# Shaping an antibody against ribonuclease P protein component 4

A protein surface that mixes arginine-bearing strands, a cysteine-containing loop and small hydrophobic patches poses a chemical problem: a binder must repay the cost of stripping water from charged and polar groups while also fitting the nonpolar ones. Here that surface belongs to ribonuclease P protein component 4 from candidate division MSBL1, and the binder is an antibody Fv. All structures and binding outcomes here are computed, not measured.

Target sequence: MGKMAGRSDLKKIALERVERLLDFASSVFKRRPDLAHRYAELAWKIKTRYNLRLPRRFKRKFCRKCQSFWAPGETCRVRLRPSSPPHLAITCLKCGYVQRIPYKE

Starting antibody: VH: EVQLVESGGGLVQPDGSLRLSCAVSGYSISDYYWSNWIRQAPGKGLEWVASVILEEDIEYNPSVKGRITISRDDSKNTFYLQMNSLRAEDTAVYYCARGVNTRYGNYLDVWGQGTLVTVSS VL: DIQLTQSPSSLSASVGDRVTITCRASQSISKYLSNNLNWYQQKPGKAPKLLIYAASKLQSGVPSRFSGSGSGTDFTLTISSLQPEDFATYYCQQFDNLIYTFGQGTKVEIK

This is the structural model for those sequences.
Amino acid sequence: MGKMAGRSDLKKIALERVERLLDFASSVFKRRPDLAHRYAELAWKIKTRYNLRLPRRFKRKFCRKCQSFWAPGETCRVRLRPSSPPHLAITCLKCGYVQRIPYKE
Amino acid sequence: EVQLVESGGGLVQPDGSLRLSCAVSGYSISDYYWSNWIRQAPGKGLEWVASVILEEDIEYNPSVKGRITISRDDSKNTFYLQMNSLRAEDTAVYYCARGVNTRYGNYLDVWGQGTLVTVSS
Amino acid sequence: DIQLTQSPSSLSASVGDRVTITCRASQSISKYLSNNLNWYQQKPGKAPKLLIYAASKLQSGVPSRFSGSGSGTDFTLTISSLQPEDFATYYCQQFDNLIYTFGQGTKVEIK
Repeated sequence: MGKMAGRSDLKKIALERVERLLDFASSVFKRRPDLAHRYAELAWKIKTRYNLRLPRRFKRKFCRKCQSFWAPGETCRVRLRPSSPPHLAITCLKCGYVQRIPYKE
Repeated sequence: EVQLVESGGGLVQPDGSLRLSCAVSGYSISDYYWSNWIRQAPGKGLEWVASVILEEDIEYNPSVKGRITISRDDSKNTFYLQMNSLRAEDTAVYYCARGVNTRYGNYLDVWGQGTLVTVSS
Repeated sequence: DIQLTQSPSSLSASVGDRVTITCRASQSISKYLSNNLNWYQQKPGKAPKLLIYAASKLQSGVPSRFSGSGSGTDFTLTISSLQPEDFATYYCQQFDNLIYTFGQGTKVEIK
């Protein structure tokens, strides 16, 4: 019968699903932007349900304010800010939200 | 008690220059709100002119590109519209307005009373 | 790039009438996650005032006789029973690509 999966196991599974959804959103964006945005919204719901802390590489994939999928030049604008501290400024073209992500090196 | 107050309007000659100010109270312009200028020619509709968030994130209406500059001074909680090479079609009431980014997009929730700019010879 | 066309440009109506104003977008607005179409009221000599956001959500302090609906390219503002204070010009507005776009306005006048 075995044991039920623990909460740590569920978070690991949930994070893997978020990662796959965001990668799939990237792959379909050009031909099906509607699906890309739906996948980003679903990823946000999973992240919220399991209280996940997303790795930095996924913070660039969607807007935390309106949950639009981010494709630079299409749905967001990315600028490097070298002044203190260095960061990426990602501006959502759909709602105007500006996300700042620390940048090292 | 959020307020935006425009000043600096008036009568100006063609090809002249004018600087409008929007004094903000009740919030800080550095709190990641869009600071906007919207204009309305007499008897006409609303036309967005320019917006700024943070010191380097600026957008302009293509119709005013090259003649108009938006800027801000965080220490005075004020943002500005510098207008150069003014023409008759720039005659309008100029409003400043706060843009709020939300989960439902962006809208202009608070407006100033407006300042009139008249370009005539 | 998105253009907003309101219809009609003006109308005359009596107190108590049901009034419907339309806004048509040149491209779909209600994609994916947001219905980013807003409505404003402007009385003569005054600044615009937000009425409706996200196509159908009523701003705080706005009377319940105002309602909004629509998605994609077609949106409406409805006043269920016109009051004397509702004679004004109404604008739809959209935000995309960091650009605020307004419809040309609809003037509601006393018949």

Antibody residues carry H: or L: for the heavy or light chain, and unprefixed residues are the target's. Numbering runs sequentially along each chain. Each mutant is made from and compared with the working design, the best so far.

## Serine in place of L:Asn97

In CDR-L3, L:Asn97 forms a backbone-to-backbone hydrogen bond with Leu93. In summary, serine is predicted to be a neutral change, and the working design keeps asparagine. The bond survives, probably because it does not involve the side chain.

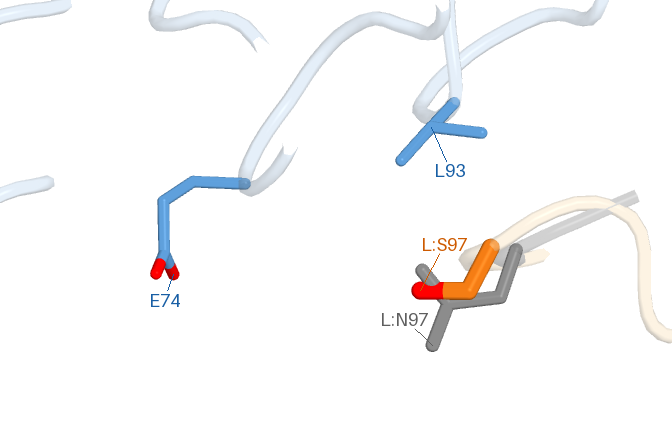
Serine (orange) in place of L:Asn97 (gray), with target residues Glu74 and Leu93 (blue). In every panel, a dashed line is a polar contact in that particular model; only those that persist from model to model count as bonds in the text.

## Arginine in place of L:Leu98

Next door, L:Leu98 rests against Thr91 and Leu93. When arginine is introduced, predicted binding declines, so leucine stays.

Arginine only grazes Leu93 and Lys94, and the antibody shifts. H:Tyr32 gains contacts with His87, Ala89 and Val98, while L:Tyr32 leaves Pro33 and L:Phe95 leaves Lys94. A long cation seems a poor replacement for leucine's nonpolar fit.

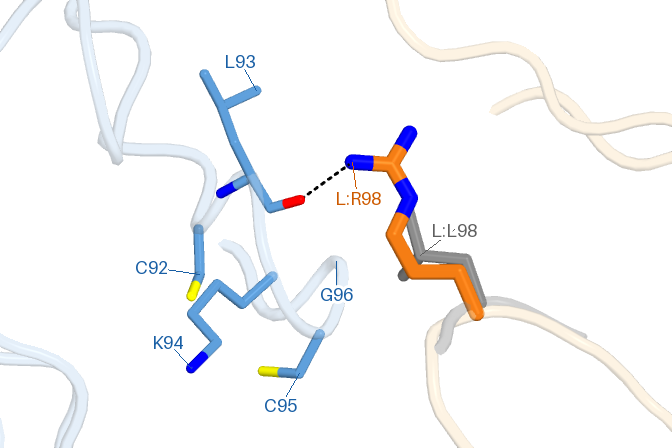
Arginine in place of L:Leu98 near Leu93 and Lys94, with the earlier antibody overlaid on the new pose.

## Tryptophan in place of H:Asp57

H:Asp57, in CDR-H2, forms salt bridges with Arg77, Arg79 and Arg81. Note that tryptophan is expected to weaken the complex greatly, and it is dropped. No reliable binding arrangement emerges. The likely causes are lost negative charge and added bulk beside the arginines.

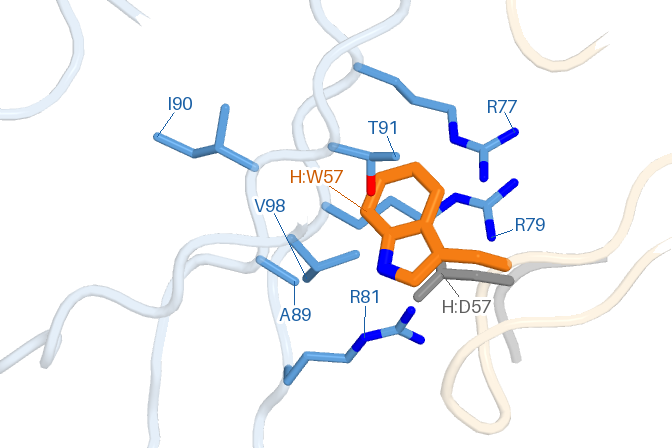
Tryptophan in place of H:Asp57, overlaid on the earlier pose near Arg77, Arg79 and Arg81.

## Glutamate in place of H:Asn101

H:Asn101, in CDR-H3, lies against Cys95, Gly96 and Tyr97. For glutamate against this target, the prediction is strongly unfavorable, so asparagine stays. The mutant cannot be placed with confidence. Plausibly, a longer, charged side chain is costly to bury on this uncharged patch.

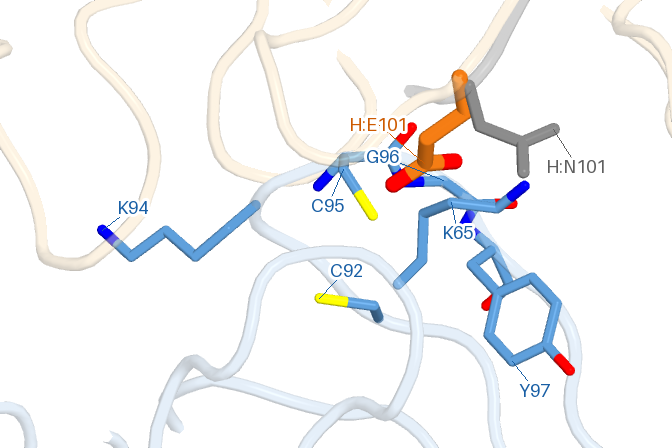
Glutamate in place of H:Asn101, overlaid on the earlier pose near Cys95, Gly96 and Tyr97.

## Tryptophan in place of H:Gly105

Further along CDR-H3, H:Gly105 just brushes Lys94 and Cys95. The prediction for tryptophan amounts to a large setback, and glycine remains. The binding geometry becomes uncertain. There may be no room for the ring, or the loop may need glycine's backbone freedom.

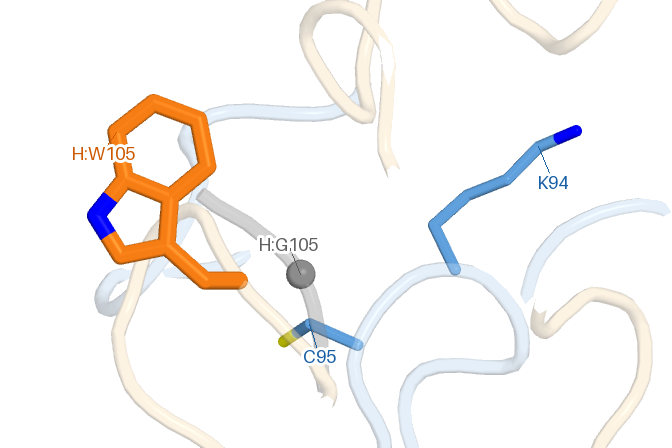
Tryptophan in place of H:Gly105, overlaid on the earlier pose near Lys94 and Cys95.

## Tyrosine in place of H:Asp57

This substitution puts a phenol where aspartate pairs with Arg77, Arg79 and Arg81. When tyrosine enters the working design, computed binding declines sharply, so aspartate stays. No dependable pose results. As with tryptophan, a neutral ring apparently cannot replace the carboxylate, although neither mutant separates charge from size.

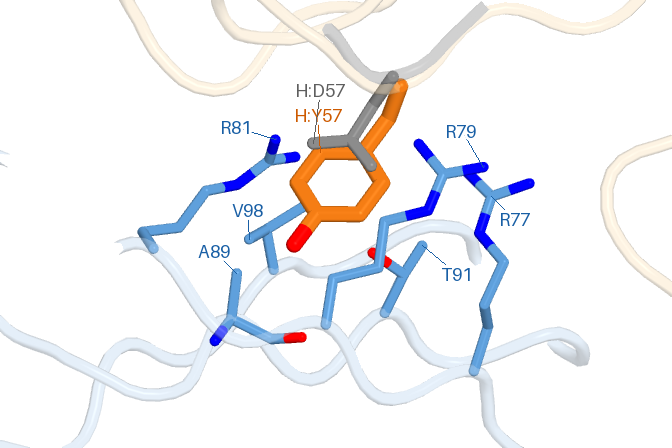
Tyrosine in place of H:Asp57, overlaid on the earlier pose near Arg77, Arg79 and Arg81.

## Proline in place of H:Gly105

Here the flexible glycine skimming Lys94 and Cys95 becomes a constrained ring. Proline is expected to weaken the complex and is not kept.

It lightly touches Lys65. H:Asn101 trades packing against Gly96 for a hydrogen bond to its backbone, and L:Tyr32 loses Pro33. Together with tryptophan, this suggests that the position needs glycine's smallness or flexibility.

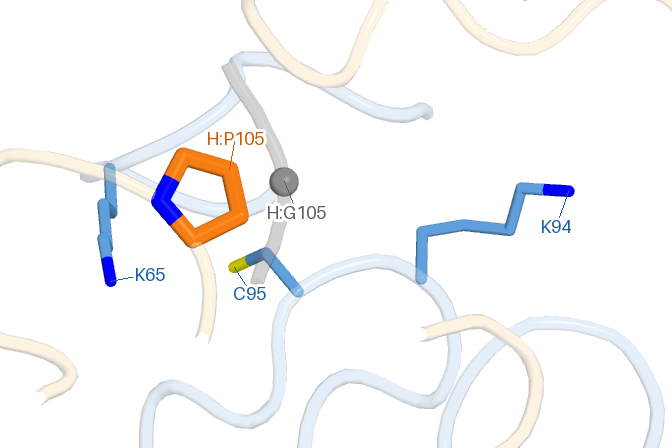
Proline in place of H:Gly105, with Lys65, Lys94 and Cys95.

## Proline in place of H:Leu54

H:Leu54, in CDR-H2, makes hydrophobic contact with Val98. Proline here is computed to be unfavorable, and leucine remains. Proline finds no lasting contact, although H:Glu55 now meets Arg100 and L:Leu33 meets His37. These gains presumably fail to offset the lost packing or a constrained backbone.

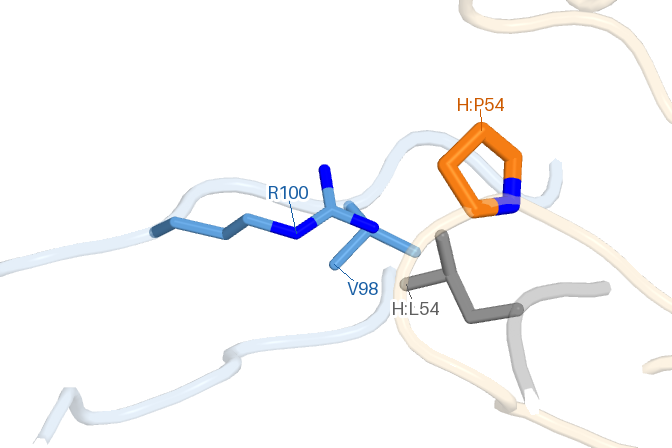
Proline in place of H:Leu54, with Val98 and Arg100.

## Isoleucine in place of H:Thr102

H:Thr102, in CDR-H3, makes only glancing contact with Lys65, Cys66 and Cys95. In short, isoleucine is a large predicted setback, so threonine stays. The mutant has no trustworthy pose. Such light contacts do not explain so large an effect, though threonine's hydroxyl may help shape the loop.

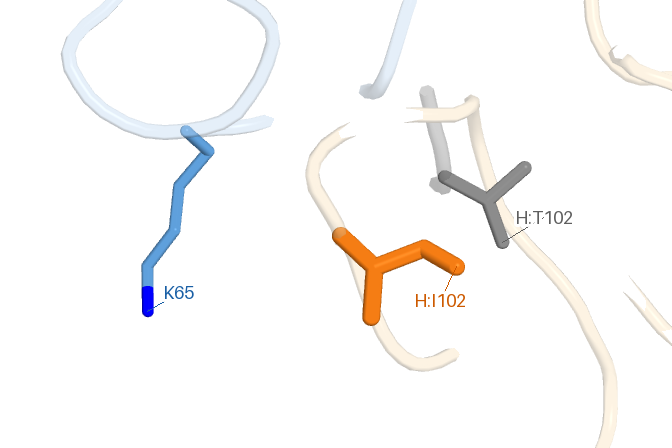
Isoleucine in place of H:Thr102, with Lys65.

## Asparagine in place of L:Tyr32

L:Tyr32, in CDR-L1, leans on Pro33, Asp34 and His37. When asparagine is introduced, predicted binding improves, and this mutant becomes the working design.

Asparagine retains only the His37 contact. Elsewhere, H:Tyr32 reaches Val98, H:Asp57 meets Thr91, and L:Leu98 gains a backbone-to-backbone hydrogen bond with Leu93. Removing the ring may let the antibody settle closer to the strands.

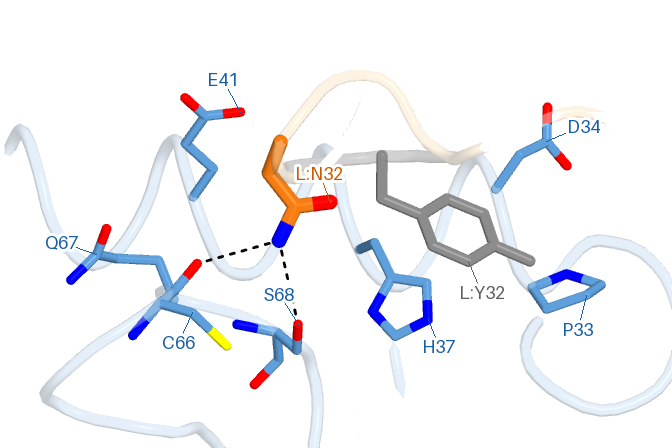
Asparagine in place of L:Tyr32, with Pro33, Asp34, His37 and Ser68.

## Proline in place of H:Asn101

H:Asn101 still sits against Cys95, Gly96 and Tyr97. Note that proline is expected to strengthen the complex, and it is carried forward. It touches the same residues, so the contacts alone do not explain the gain. Proline may hold the loop in its binding shape while remaining compact and uncharged, unlike glutamate.

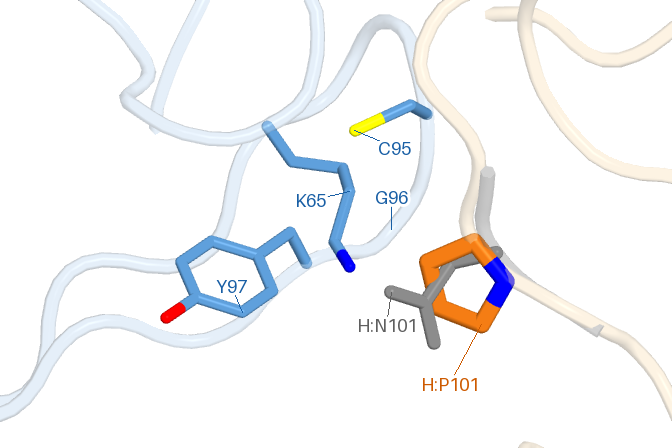
Proline in place of H:Asn101, with Cys95, Gly96 and Tyr97.

## Serine in place of H:Thr102

This substitution removes a methyl group from the threonine grazing Lys65, Cys66 and Cys95. Its predicted effect on binding is unfavorable, so threonine remains. The same faint contacts persist. A hydroxyl alone appears insufficient, and threonine's branching may also support the loop.

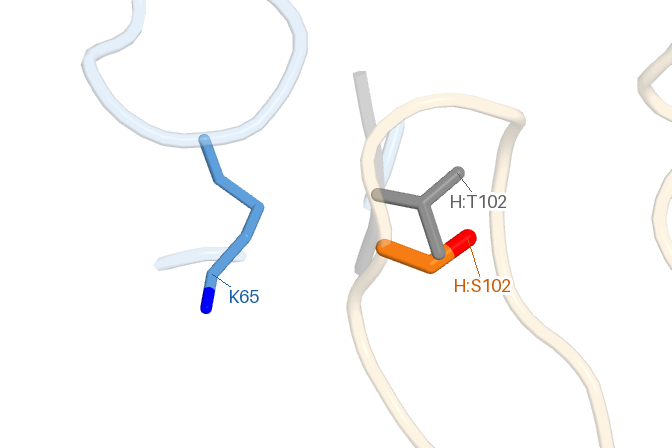
Serine in place of H:Thr102, with Lys65.

## Leucine in place of L:Lys31

L:Lys31, in CDR-L1, has no consistent target contact. The computed verdict on leucine is a setback, and lysine stays. Leucine does gain contact with Arg38, but that may be worth less than a positive charge near the acidic Asp34 and Glu41.

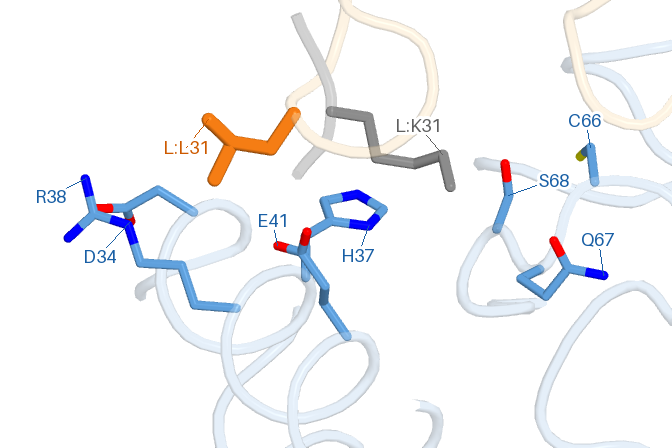
Leucine in place of L:Lys31, with Asp34, Arg38 and Glu41.

## Histidine in place of H:Thr102

An imidazole now replaces the small side chain that brushes Lys65, Cys66 and Cys95. When histidine is introduced, modelled binding declines, and threonine is kept.

The light contacts remain, H:Arg103 gains a hydrogen bond to the Cys66 backbone, and H:Tyr32 loses one to Arg100. Isoleucine, serine and histidine together suggest a need for both threonine's branched shape and its hydroxyl.

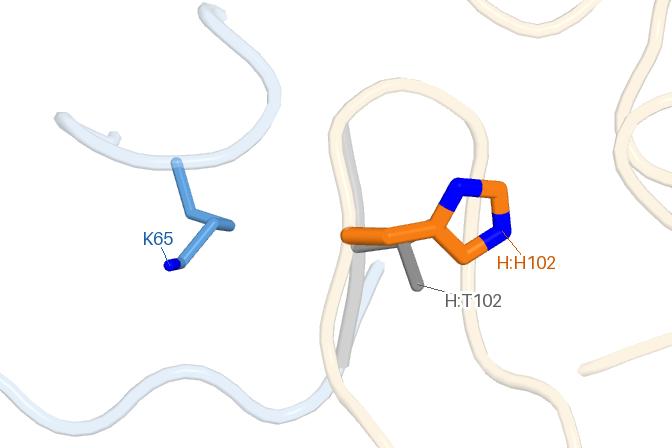
Histidine in place of H:Thr102, with Lys65.

## Arginine in place of L:Leu98, alongside L:Asn32 and H:Pro101

L:Leu98 now both nestles against Thr91 and Leu93 and shares a backbone hydrogen bond with Leu93. Arginine is expected to weaken this complex severely, so leucine stays. No credible pose is found. Lost hydrophobic contact and repulsion from nearby Arg77 could account for the results in both backgrounds.

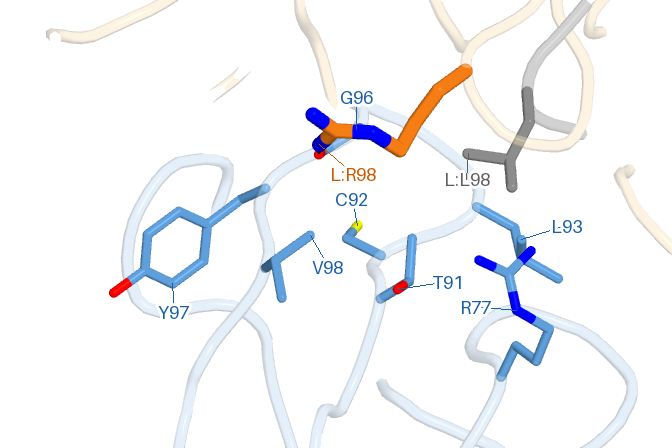
Arginine in place of L:Leu98, with Arg77, Thr91 and Leu93.

## Asparagine in place of H:Tyr32

H:Tyr32, in CDR-H1, contacts Val98 and hydrogen-bonds to Arg100. For asparagine against this target, the prediction is favorable, and it joins the working design.

Asparagine fits against Tyr97 and Val98 and hydrogen-bonds to the Val98 backbone. The Arg100 bond goes, as does the backbone bond between L:Leu98 and Leu93. A short amide pairing with the strand's backbone probably outweighs those losses.

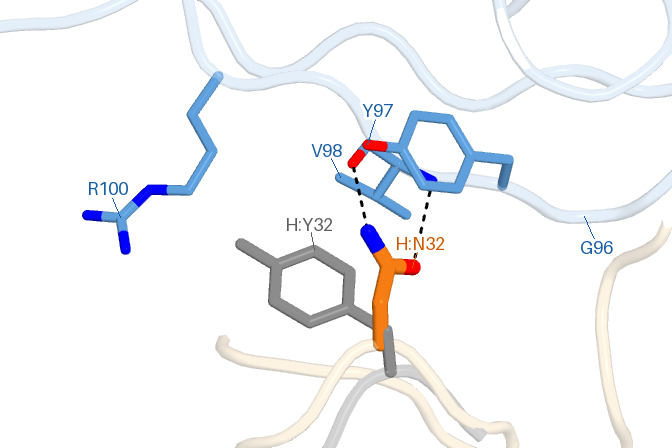
Asparagine in place of H:Tyr32, with Tyr97, Val98 and Arg100.

## The resulting design

The best design overall has asparagine in place of L:Tyr32, proline in place of H:Asn101 and asparagine in place of H:Tyr32. It is predicted to bind far better than the starting antibody.

Final sequence: VH: EVQLVESGGGLVQPDGSLRLSCAVSGYSISDNYWSNWIRQAPGKGLEWVASVILEEDIEYNPSVKGRITISRDDSKNTFYLQMNSLRAEDTAVYYCARGVPTRYGNYLDVWGQGTLVTVSS VL: DIQLTQSPSSLSASVGDRVTITCRASQSISKNLSNNLNWYQQKPGKAPKLLIYAASKLQSGVPSRFSGSGSGTDFTLTISSLQPEDFATYYCQQFDNLIYTFGQGTKVEIK

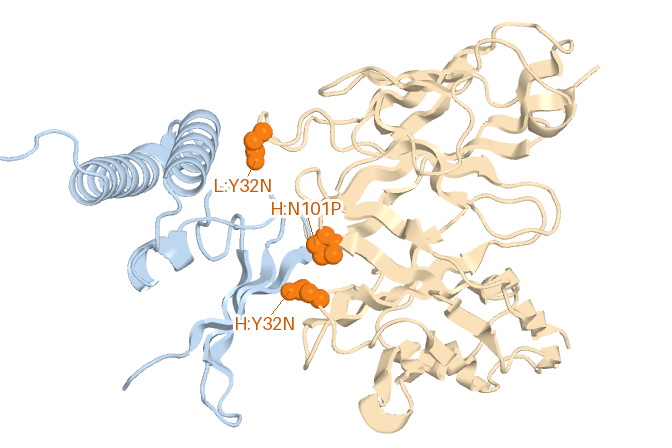
The whole complex, with the target pale blue, the antibody pale orange and the substituted side chains as orange spheres.

## What this target wants

The predictions favor acidic side chains facing the target's arginines. In the final model, H:Asp57 pairs with Arg77 and Arg79, and aromatic replacements are best avoided. H:Glu55, H:Glu56 and H:Glu59 add salt bridges, though no mutant tests them.

They also favor leucine at the nonpolar patches, with H:Leu54 on Val98 and L:Leu98 on Thr91 and Leu93. Proline is disfavored at the former and arginine at the latter. Compact, uncharged residues suit the stretch from Cys95 to Val98, where H:Pro101 packs and H:Asn32 bonds to the backbone, supported by hydrogen bonds from the untested H:Trp34 and H:Asn106. On the helical side, the preference is for small, polar L:Asn32 beside His37 and Ser68, and for charged L:Lys31, which ends up paired with Asp34.

Finally, the predictions favor keeping H:Thr102 and H:Gly105. They hardly touch the target, yet every replacement tried lowers predicted binding, so light contact should not be read as freedom to substitute.